Researcher: This site on a putative bacterial metal chaperone poses a mixed chemical problem: its strands expose greasy side chains among charged ones, beside loops offering backbone hydrogen bonds. A binder has to cover the first while satisfying the rest.

The target sequence is: MINNIEGFTSVSYETFEPFSLRKFQYFLDNQISQNVFRAKGILWFMESERKHIFHLSGKRFSLDDEEWTKEKSNKIVLIGKNLDHQTIKNQLSSCRFNSD

The starting minibinder, 88 residues long, is: NEKLRALEKYLKKLKSPKSFEEKLKAIEEVNHELEEFLKEDNNMNIYEYEFADKLADLAVYSEHYSREEVEEKYEDLIKALEKAIENQ

Computed backbone of the complex, before any changes:
Amino acid sequence: MINNIEGFTSVSYETFEPFSLRKFQYFLDNQISQNVFRAKGILWFMESERKHIFHLSGKRFSLDDEEWTKEKSNKIVLIGKNLDHQTIKNQLSSCRFNSD
Amino acid sequence: NEKLRALEKYLKKLKSPKSFEEKLKAIEEVNHELEEFLKEDNNMNIYEYEFADKLADLAVYSEHYSREEVEEKYEDLIKALEKAIENQ
Repeated sequence: MINNIEGFTSVSYETFEPFSLRKFQYFLDNQISQNVFRAKGILWFMESERKHIFHLSGKRFSLDDEEWTKEKSNKIVLIGKNLDHQTIKNQLSSCRFNSD
Repeated sequence: NEKLRALEKYLKKLKSPKSFEEKLKAIEEVNHELEEFLKEDNNMNIYEYEFADKLADLAVYSEHYSREEVEEKYEDLIKALEKAIENQ
């Protein structure tokens, strides 16, 4: 029974609206479930002209950047244990720059 | 076993494409189907986790990778899925 993951879930989110970097940082610092094992994203922040490549593993993340070559959007997948899909989608939707 | 049937369905979908664009479409389709399946059956072994991780990697990052990188990772994805099926 080694490495069996009970409650494994995957949650995808995509929007063609930009995120606020400040709101996304708040999500990472204060809202993201501790049960998220990994997150993978191509992110568009209103504050930046560049595409951001987001990786999260455990409690560490990285954010690299490069030029956009296609339509700007936010796309992220979170993988973890017993993640609440609706809650996560709502939290990510609240990261949109104009979500207020 | 419903999980085994789902995994075999994903394998068929991933091996059917003949073009790069069809492979990209298959990645998106299988990613969404797995997400939906996991809402119902969410107990995964390490092989299934590795498949899901590689699938998410391609679903998110394929536009970032070169075509050559995507093709290589696509073959690795298929191998990971075959491993998961073998270990059912």

Modeller: Binder helix 2 runs along target residues F8 to S12, the following loop meets target I5 and E6, and helix 3 crosses target K40, I42 and V77. Every structure here is computed, and every outcome reflects a calculated assessment of that interface rather than a measurement.

Researcher: Binder V60 rests against target K40, G41 and V77. What does V60A do to affinity?

Modeller: It raises predicted affinity and is carried forward. Alanine keeps target K40 and V77 but leaves G41, while binder H64 reaches target I42. Some polar contacts disappear, so the contacts don't readily explain the gain.

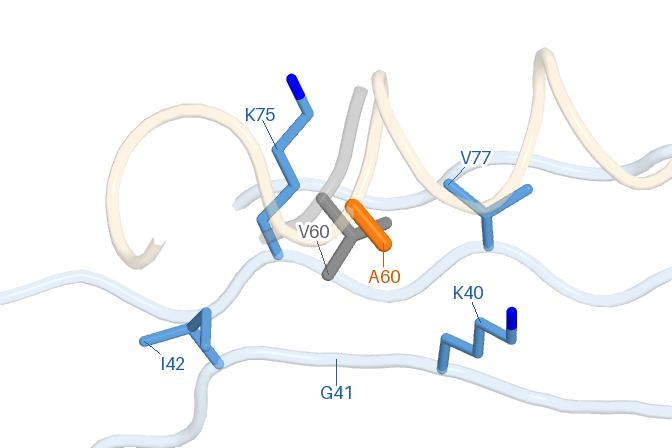
V60A near target K40, G41 and V77, with the old side chain gray, the new one orange and target residues blue. These views use one predicted model apiece and draw its polar contacts as dashes; the text follows the consensus of the predictions, so the two can differ.

Researcher: Binder Y49 touches target I5 and F8, and A60 touches target K40 and V77; binder E40 and R67 lack steady partners. Would E40K, Y49F, A60V and R67K improve on the best design so far?

Modeller: No, the predicted change is lateral, so they aren't kept. F49 adds target R38 and V60 regains target G41, perhaps offset by binder D53 losing its salt bridge to R38.

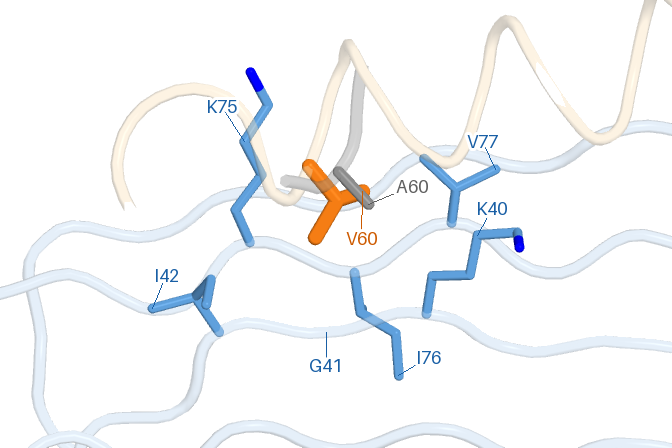
A60V beside target K40, G41 and V77.

Researcher: Say we introduce E28L, E35M, A56S and A60G. The glutamates pair with target K75 and K89 respectively, A56 grazes target V77, and A60 meets target K40 and V77. Gain, loss or no real change?

Modeller: A large predicted loss, with no reliable placement of the binder. Removing acidic partners for those lysines while thinning the nonpolar surface may be responsible.

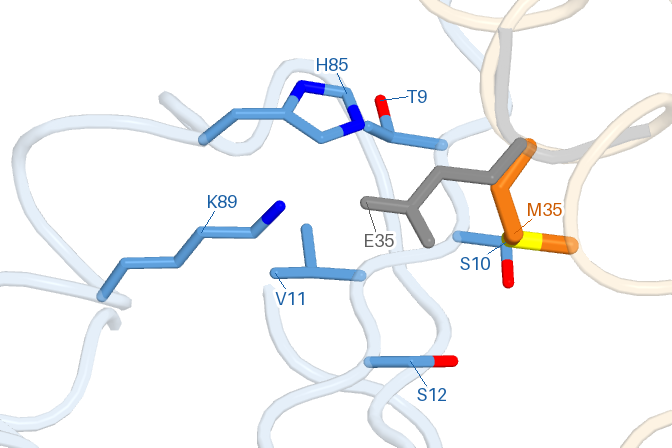
E35M laid onto the earlier design's pose, near target S12, H85 and K89.

Researcher: Binder A59 makes a backbone hydrogen bond to target K75, and A60 lies against target K40 and V77. How do A59V and A60V affect affinity?

Modeller: Predicted affinity holds steady, so both alanines stay. V59 keeps that bond and V60 adds target G41. The extra bulk apparently fits without net benefit.

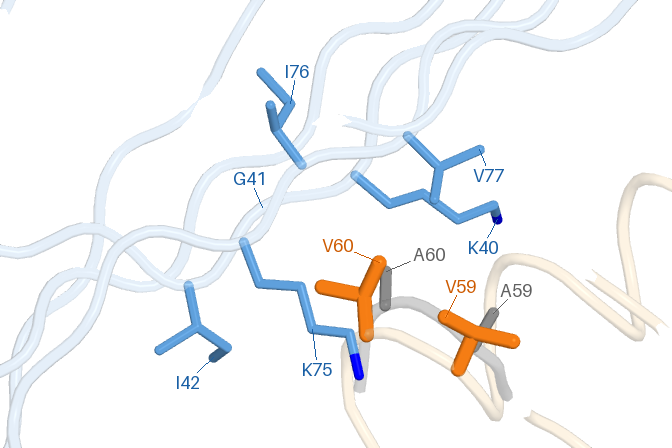
A59V and A60V near target K40, K75 and V77.

Researcher: Binder L38 touches target F8, K39 touches target H85, and N42 bonds backbone to backbone with target G7 and F8. Would switching to L38A, K39R and N42Q be an improvement?

Modeller: No, it is modelled as a sideways move and isn't adopted. Those contacts survive, plausibly because backbone bonds need no particular side chain. R39 sits near the like charge of target K89, possibly cancelling gains elsewhere.

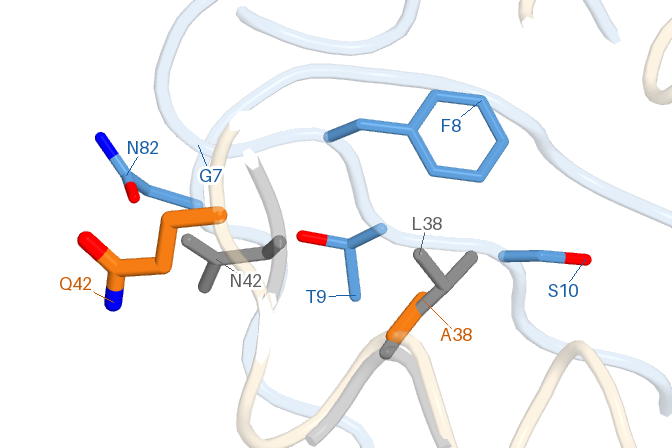
N42Q and L38A near target G7, F8 and T9.

Researcher: Suppose we make L34R, D41N and H64R. Only H64 has steady contacts, touching target I42 and I53 and hydrogen bonding to target E66. Does binding gain, lose or stay level?

Modeller: It loses heavily in the prediction. R64 forms a salt bridge with target E66, but R34 and N41 find no stable partner. Helix 2 loses packing against target F8, S10 and H85, which might outweigh the new pairing.

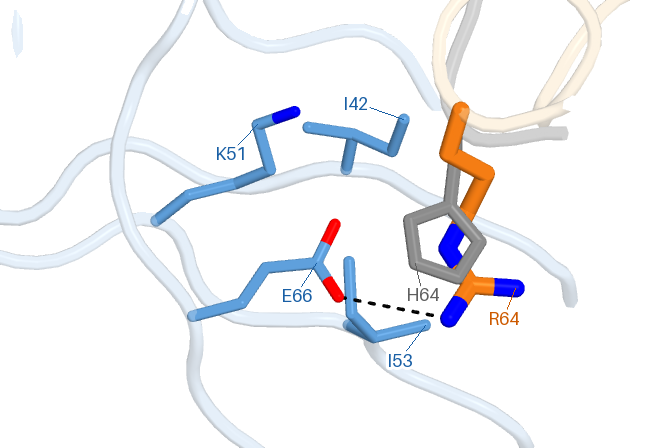
H64R among target I42, I53 and E66.

Researcher: What do E35D, K39N, D57N and Y61Q do to affinity? E35 pairs with target K89, K39 touches target H85, D57 pairs with target K40, and Y61 covers target K40 to I42 and I53.

Modeller: They sharply lower predicted affinity, and no trustworthy pose emerges. Losing a broad aromatic surface while shortening one acid and neutralizing another could explain it, though no substitution is isolated.

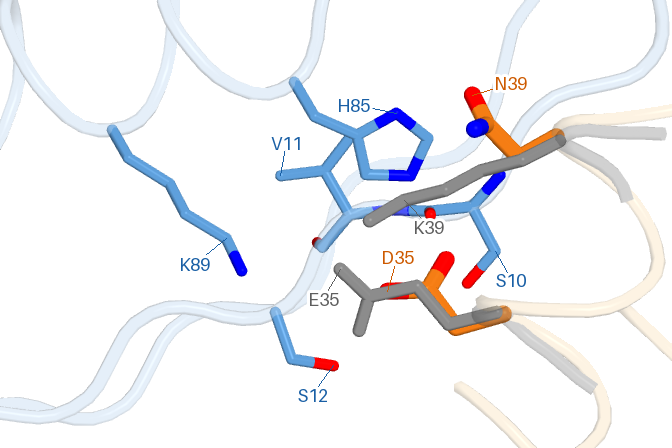
E35D and K39N laid onto the earlier design's pose, near target S12, H85 and K89.

Researcher: Would L34R, A59V and H64R beat the best design so far? L34 has no steady partner, A59 bonds to target K75, and H64 meets target I42, I53 and E66.

Modeller: Yes, a predicted improvement, and all are kept. R34 hydrogen bonds to target S10, V59 touches target V77, and R64 pairs with target E66. The same arginines fared badly alongside D41N, so their value seems to depend on having V59, retaining D41, or both.

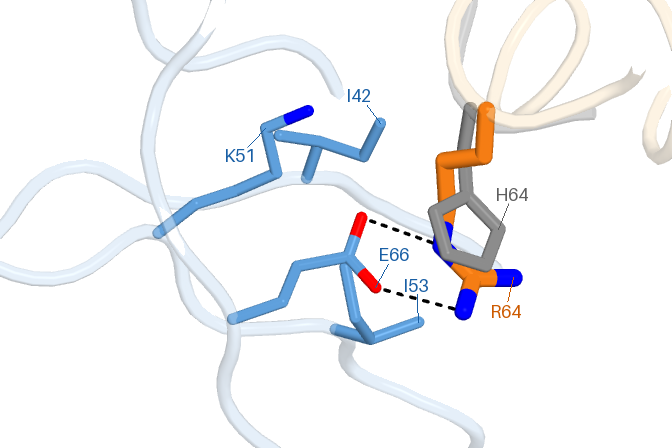
H64R with target I42, K51, I53 and E66.

Researcher: Say we build in N43G, I46P, Y49F and A60V. N43 and I46 bond to the target backbone at G7 and N3 respectively. Y49 touches target I5, F8 and I79 and hydrogen bonds to R38, while A60 touches target K40. Gain, loss or neither?

Modeller: A computed gain, so all carry forward, restoring the original V60. F49 lies against target F8, R38 and I79, and V60 covers target K40, G41 and V77. G43 and P46 only brush the target, but flexible glycine and rigid proline might help shape the turn into helix 3.

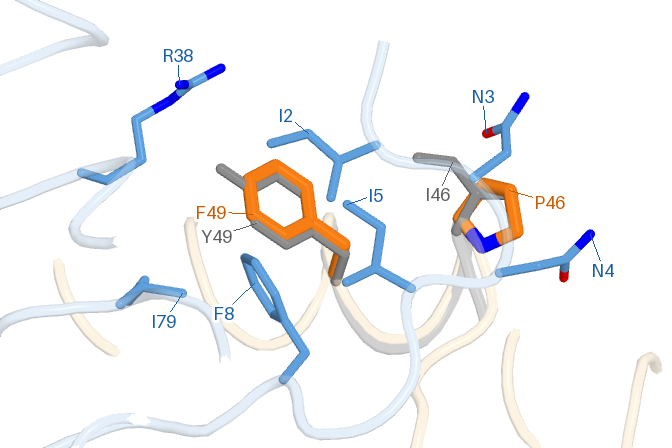
Y49F and I46P near target N3, F8, R38 and I79.

Researcher: Binder R34 bonds to target S10, E35 to target S12 and K89, and E63 to target K51; G43 skims the target loop. What happens to affinity with R34L, E35G, G43S and E63W?

Modeller: It is predicted to fall. S43 touches target G7 and W63 touches target K70, but those hydrogen bonds and salt bridges vanish. Leucine and glycine have no polar side chain to replace them, which probably contributes.

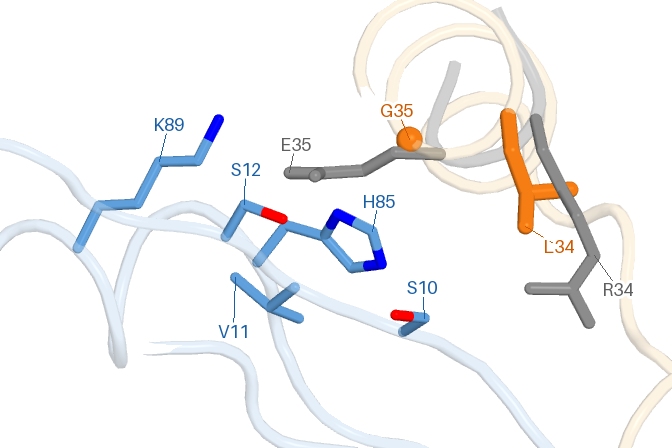
E35G and R34L near target S10, S12 and K89.

Researcher: Would N42M, M44H, Y61T and R64T give us a better design? N42 grazes target G7 and F8, M44 contacts target I5, F8 and T9, Y61 spans target K40 to I42 and I53, and R64 pairs with target E66.

Modeller: No, a major predicted setback. M42 bonds to target G7 and T64 to target K51, but H44 and T61 hardly reach the target. Threonine is probably too short to replace either the tyrosine ring or the arginine.

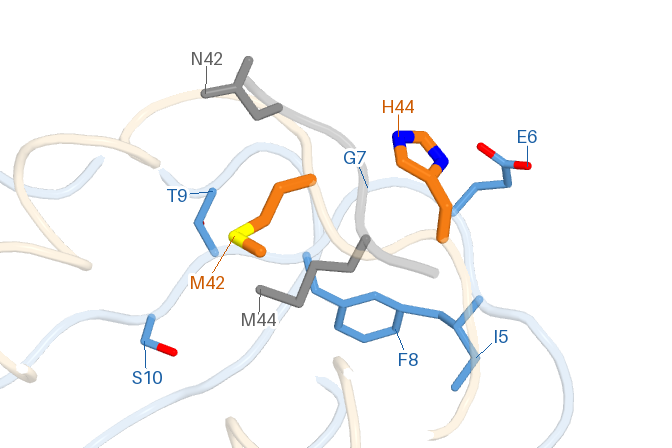
M44H and N42M beside target I5, G7 and F8.

Researcher: Consider E28L with M44L. E28 pairs with target K75, while M44 bonds to the backbone of target I5 and touches F8 and T9. Gain, loss or no real change?

Modeller: A large computed loss. L28 has no lasting contact, and L44 retains only target F8. Binder E63 picks up target K75, apparently without compensating. Either substitution could be responsible.

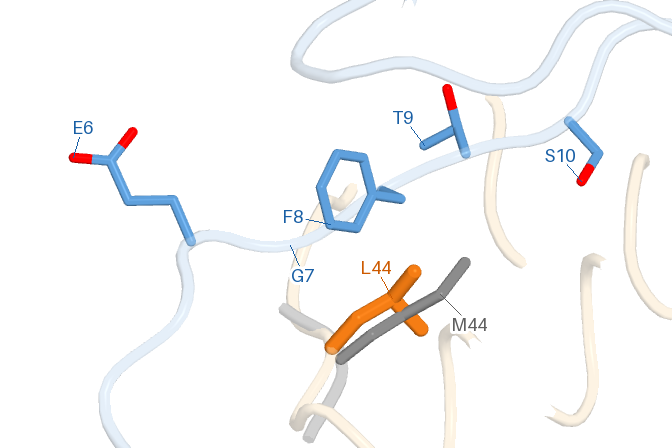
M44L near target G7, F8 and T9.

Researcher: How does affinity respond to L38F, D41E, M44F and A52P? L38 touches target T9, and M44 meets target I5, F8 and T9. D41 only grazes target N82, as A52 does target S10 and I79.

Modeller: Modelled affinity drops, although F38 bonds to target T9, E41 to target G7 and N82, and F44 touches target F8 and F37. The contacts don't explain this; proline may strain helix 3.

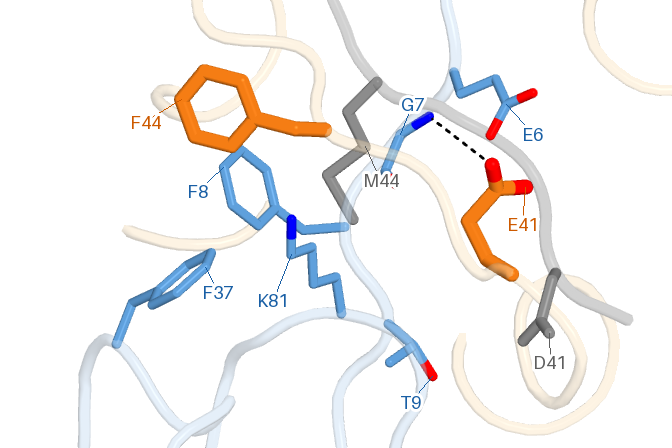
M44F and D41E near target G7, F8 and F37, with the old binder laid onto the new pose.

Researcher: Binder G43 skims target I5 to F8, V59 bonds through its backbone to target K75, and E63 pairs with target K51. Would G43Y, V59E and E63Q be a step up?

Modeller: No, the prediction is a steep step down. Y43 touches target E6, and Q63 hydrogen bonds to target K51 without the charge pairing. E59 pairs with target K75 while binder E28 loses it, suggesting that the acids compete.

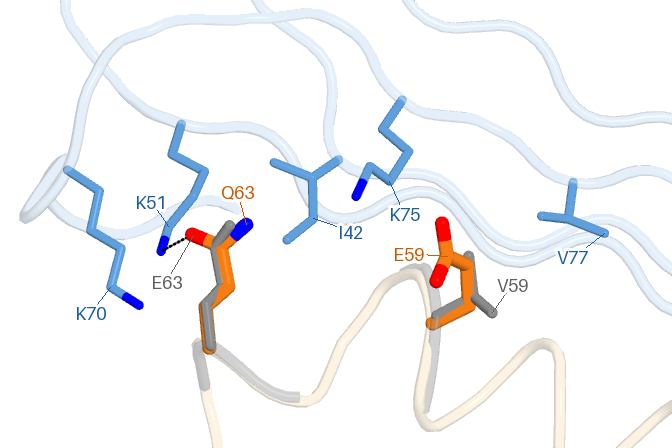
E63Q and V59E near target K51, K70 and K75.

Researcher: Say we make E35H, D41T, N42V and F49V. E35 bonds to target S12 and K89, D41 and N42 brush target loops, and F49 touches target F8, R38 and I79. Does binding gain, lose or hold?

Modeller: It is expected to hold, and none is kept. H35 hydrogen bonds to target S10 and lies along V11 and S12, perhaps making up for the lost salt bridge. V49 touches target F8 and F37, while T41 and V42 stay peripheral.

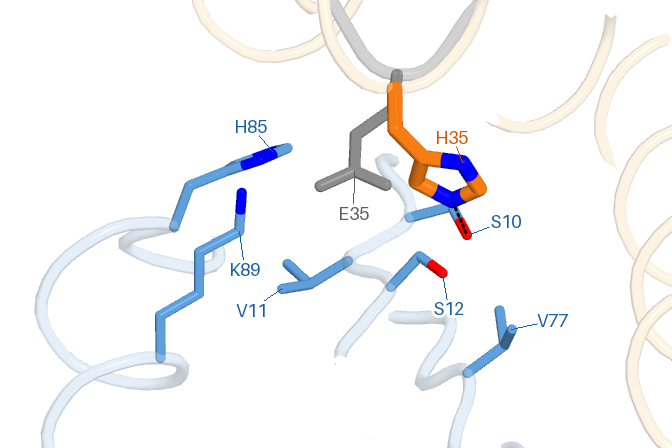
E35H beside target S10, V11 and S12.

Researcher: Neither binder K12 nor E48 contacts the target steadily. What do K12E and E48D do to affinity?

Modeller: They raise predicted affinity, and both are kept. D48 touches target G7 and hydrogen bonds to the backbone of F8, as binder R34 now does too. The shorter acid may suit this loop, though E12, still without a partner, could act indirectly.

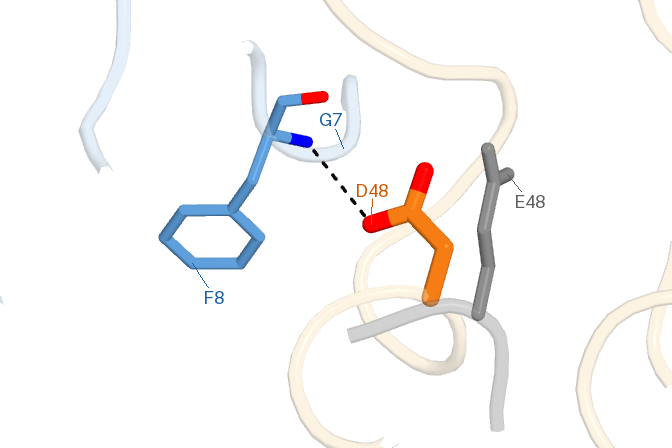
E48D beside target G7 and F8.

Researcher: Binder A52 touches target I79, while R64 lies over target I42 and I53 and pairs with E66. Would A52G and R64Q improve on the best design so far?

Modeller: No, a predicted setback. G52 loses contact, and Q64 trades the salt bridge for hydrogen bonds to target K51 and E66. The missing charge, or glycine loosening the helix, could account for it.

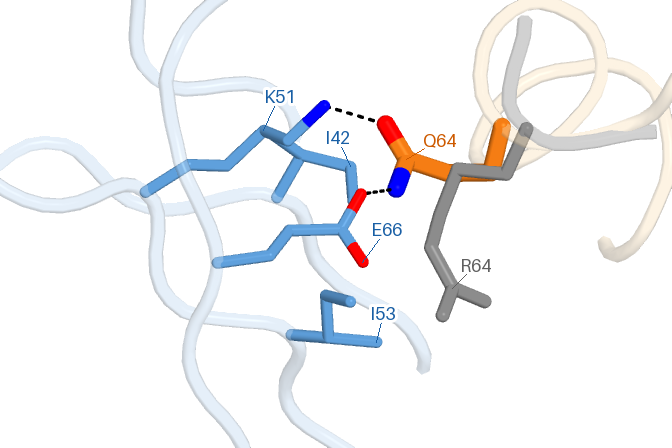
R64Q among target I42, K51 and E66.

Researcher: Suppose we introduce E28Y, E35F and N42D. E28 pairs with target K75, E35 bonds to target S12 and K89, and N42 now bonds to target E6 and N82. Gain, loss or neither?

Modeller: A large predicted loss, and the pose shifts. Y28 scarcely reaches target K75, F35 merely rests on target V11 and S12, and D42 moves to target N4. Aromatic bulk seems a poor replacement for these polar links.

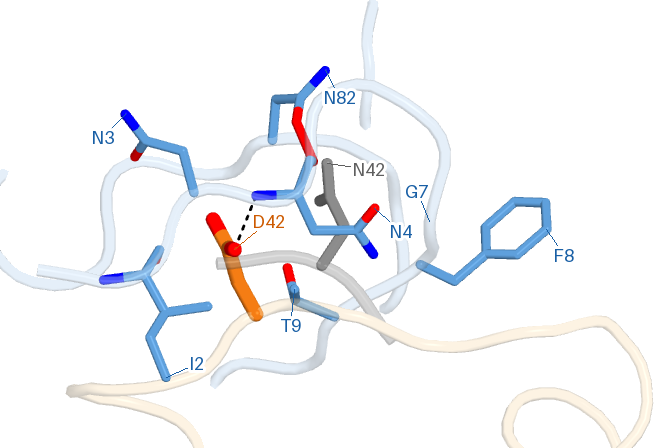
N42D near target N4, G7 and N82.

Researcher: Which design comes out best overall?

Modeller: The one carrying K12E, L34R, N43G, I46P, E48D, Y49F, A59V and H64R. It is predicted to bind far better than the start, with a confidently modelled interface.

Its sequence is: NEKLRALEKYLEKLKSPKSFEEKLKAIEEVNHEREEFLKEDNGMNPYDFEFADKLADLVVYSERYSREEVEEKYEDLIKALEKAIENQ

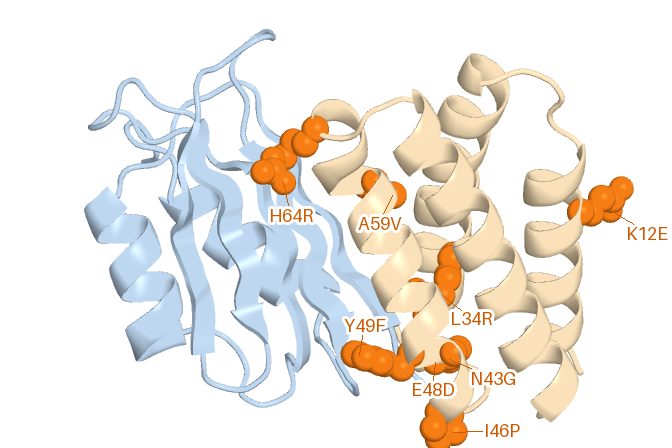
The final complex, with the target pale blue, the binder pale orange and side chains that differ from the start as orange spheres.

Researcher: What does this target want from a binder?

Modeller: Most substitutions came in groups, so individual preferences are inferences. The predictions favor a nonpolar face on helix 3: F49 against target F8 and I79, alanine or valine at 60 against target K40, and Y61 covering target I42 and I53 while hydrogen bonding to nearby backbone.

Around it, they favor complementary charges: E28 for target K75, D53 and D57 for target K40, E63 for target K51 and, depending on accompanying substitutions, R64 for target E66. Along target F8 to S12, they favor hydrogen bonding side chains: R34, D48, and glutamate or possibly histidine at 35.

They argue against stripping the charge from binder E28, shrinking Y61, putting nonpolar residues at 35, adding a competing acid at 59, or placing proline or glycine at 52.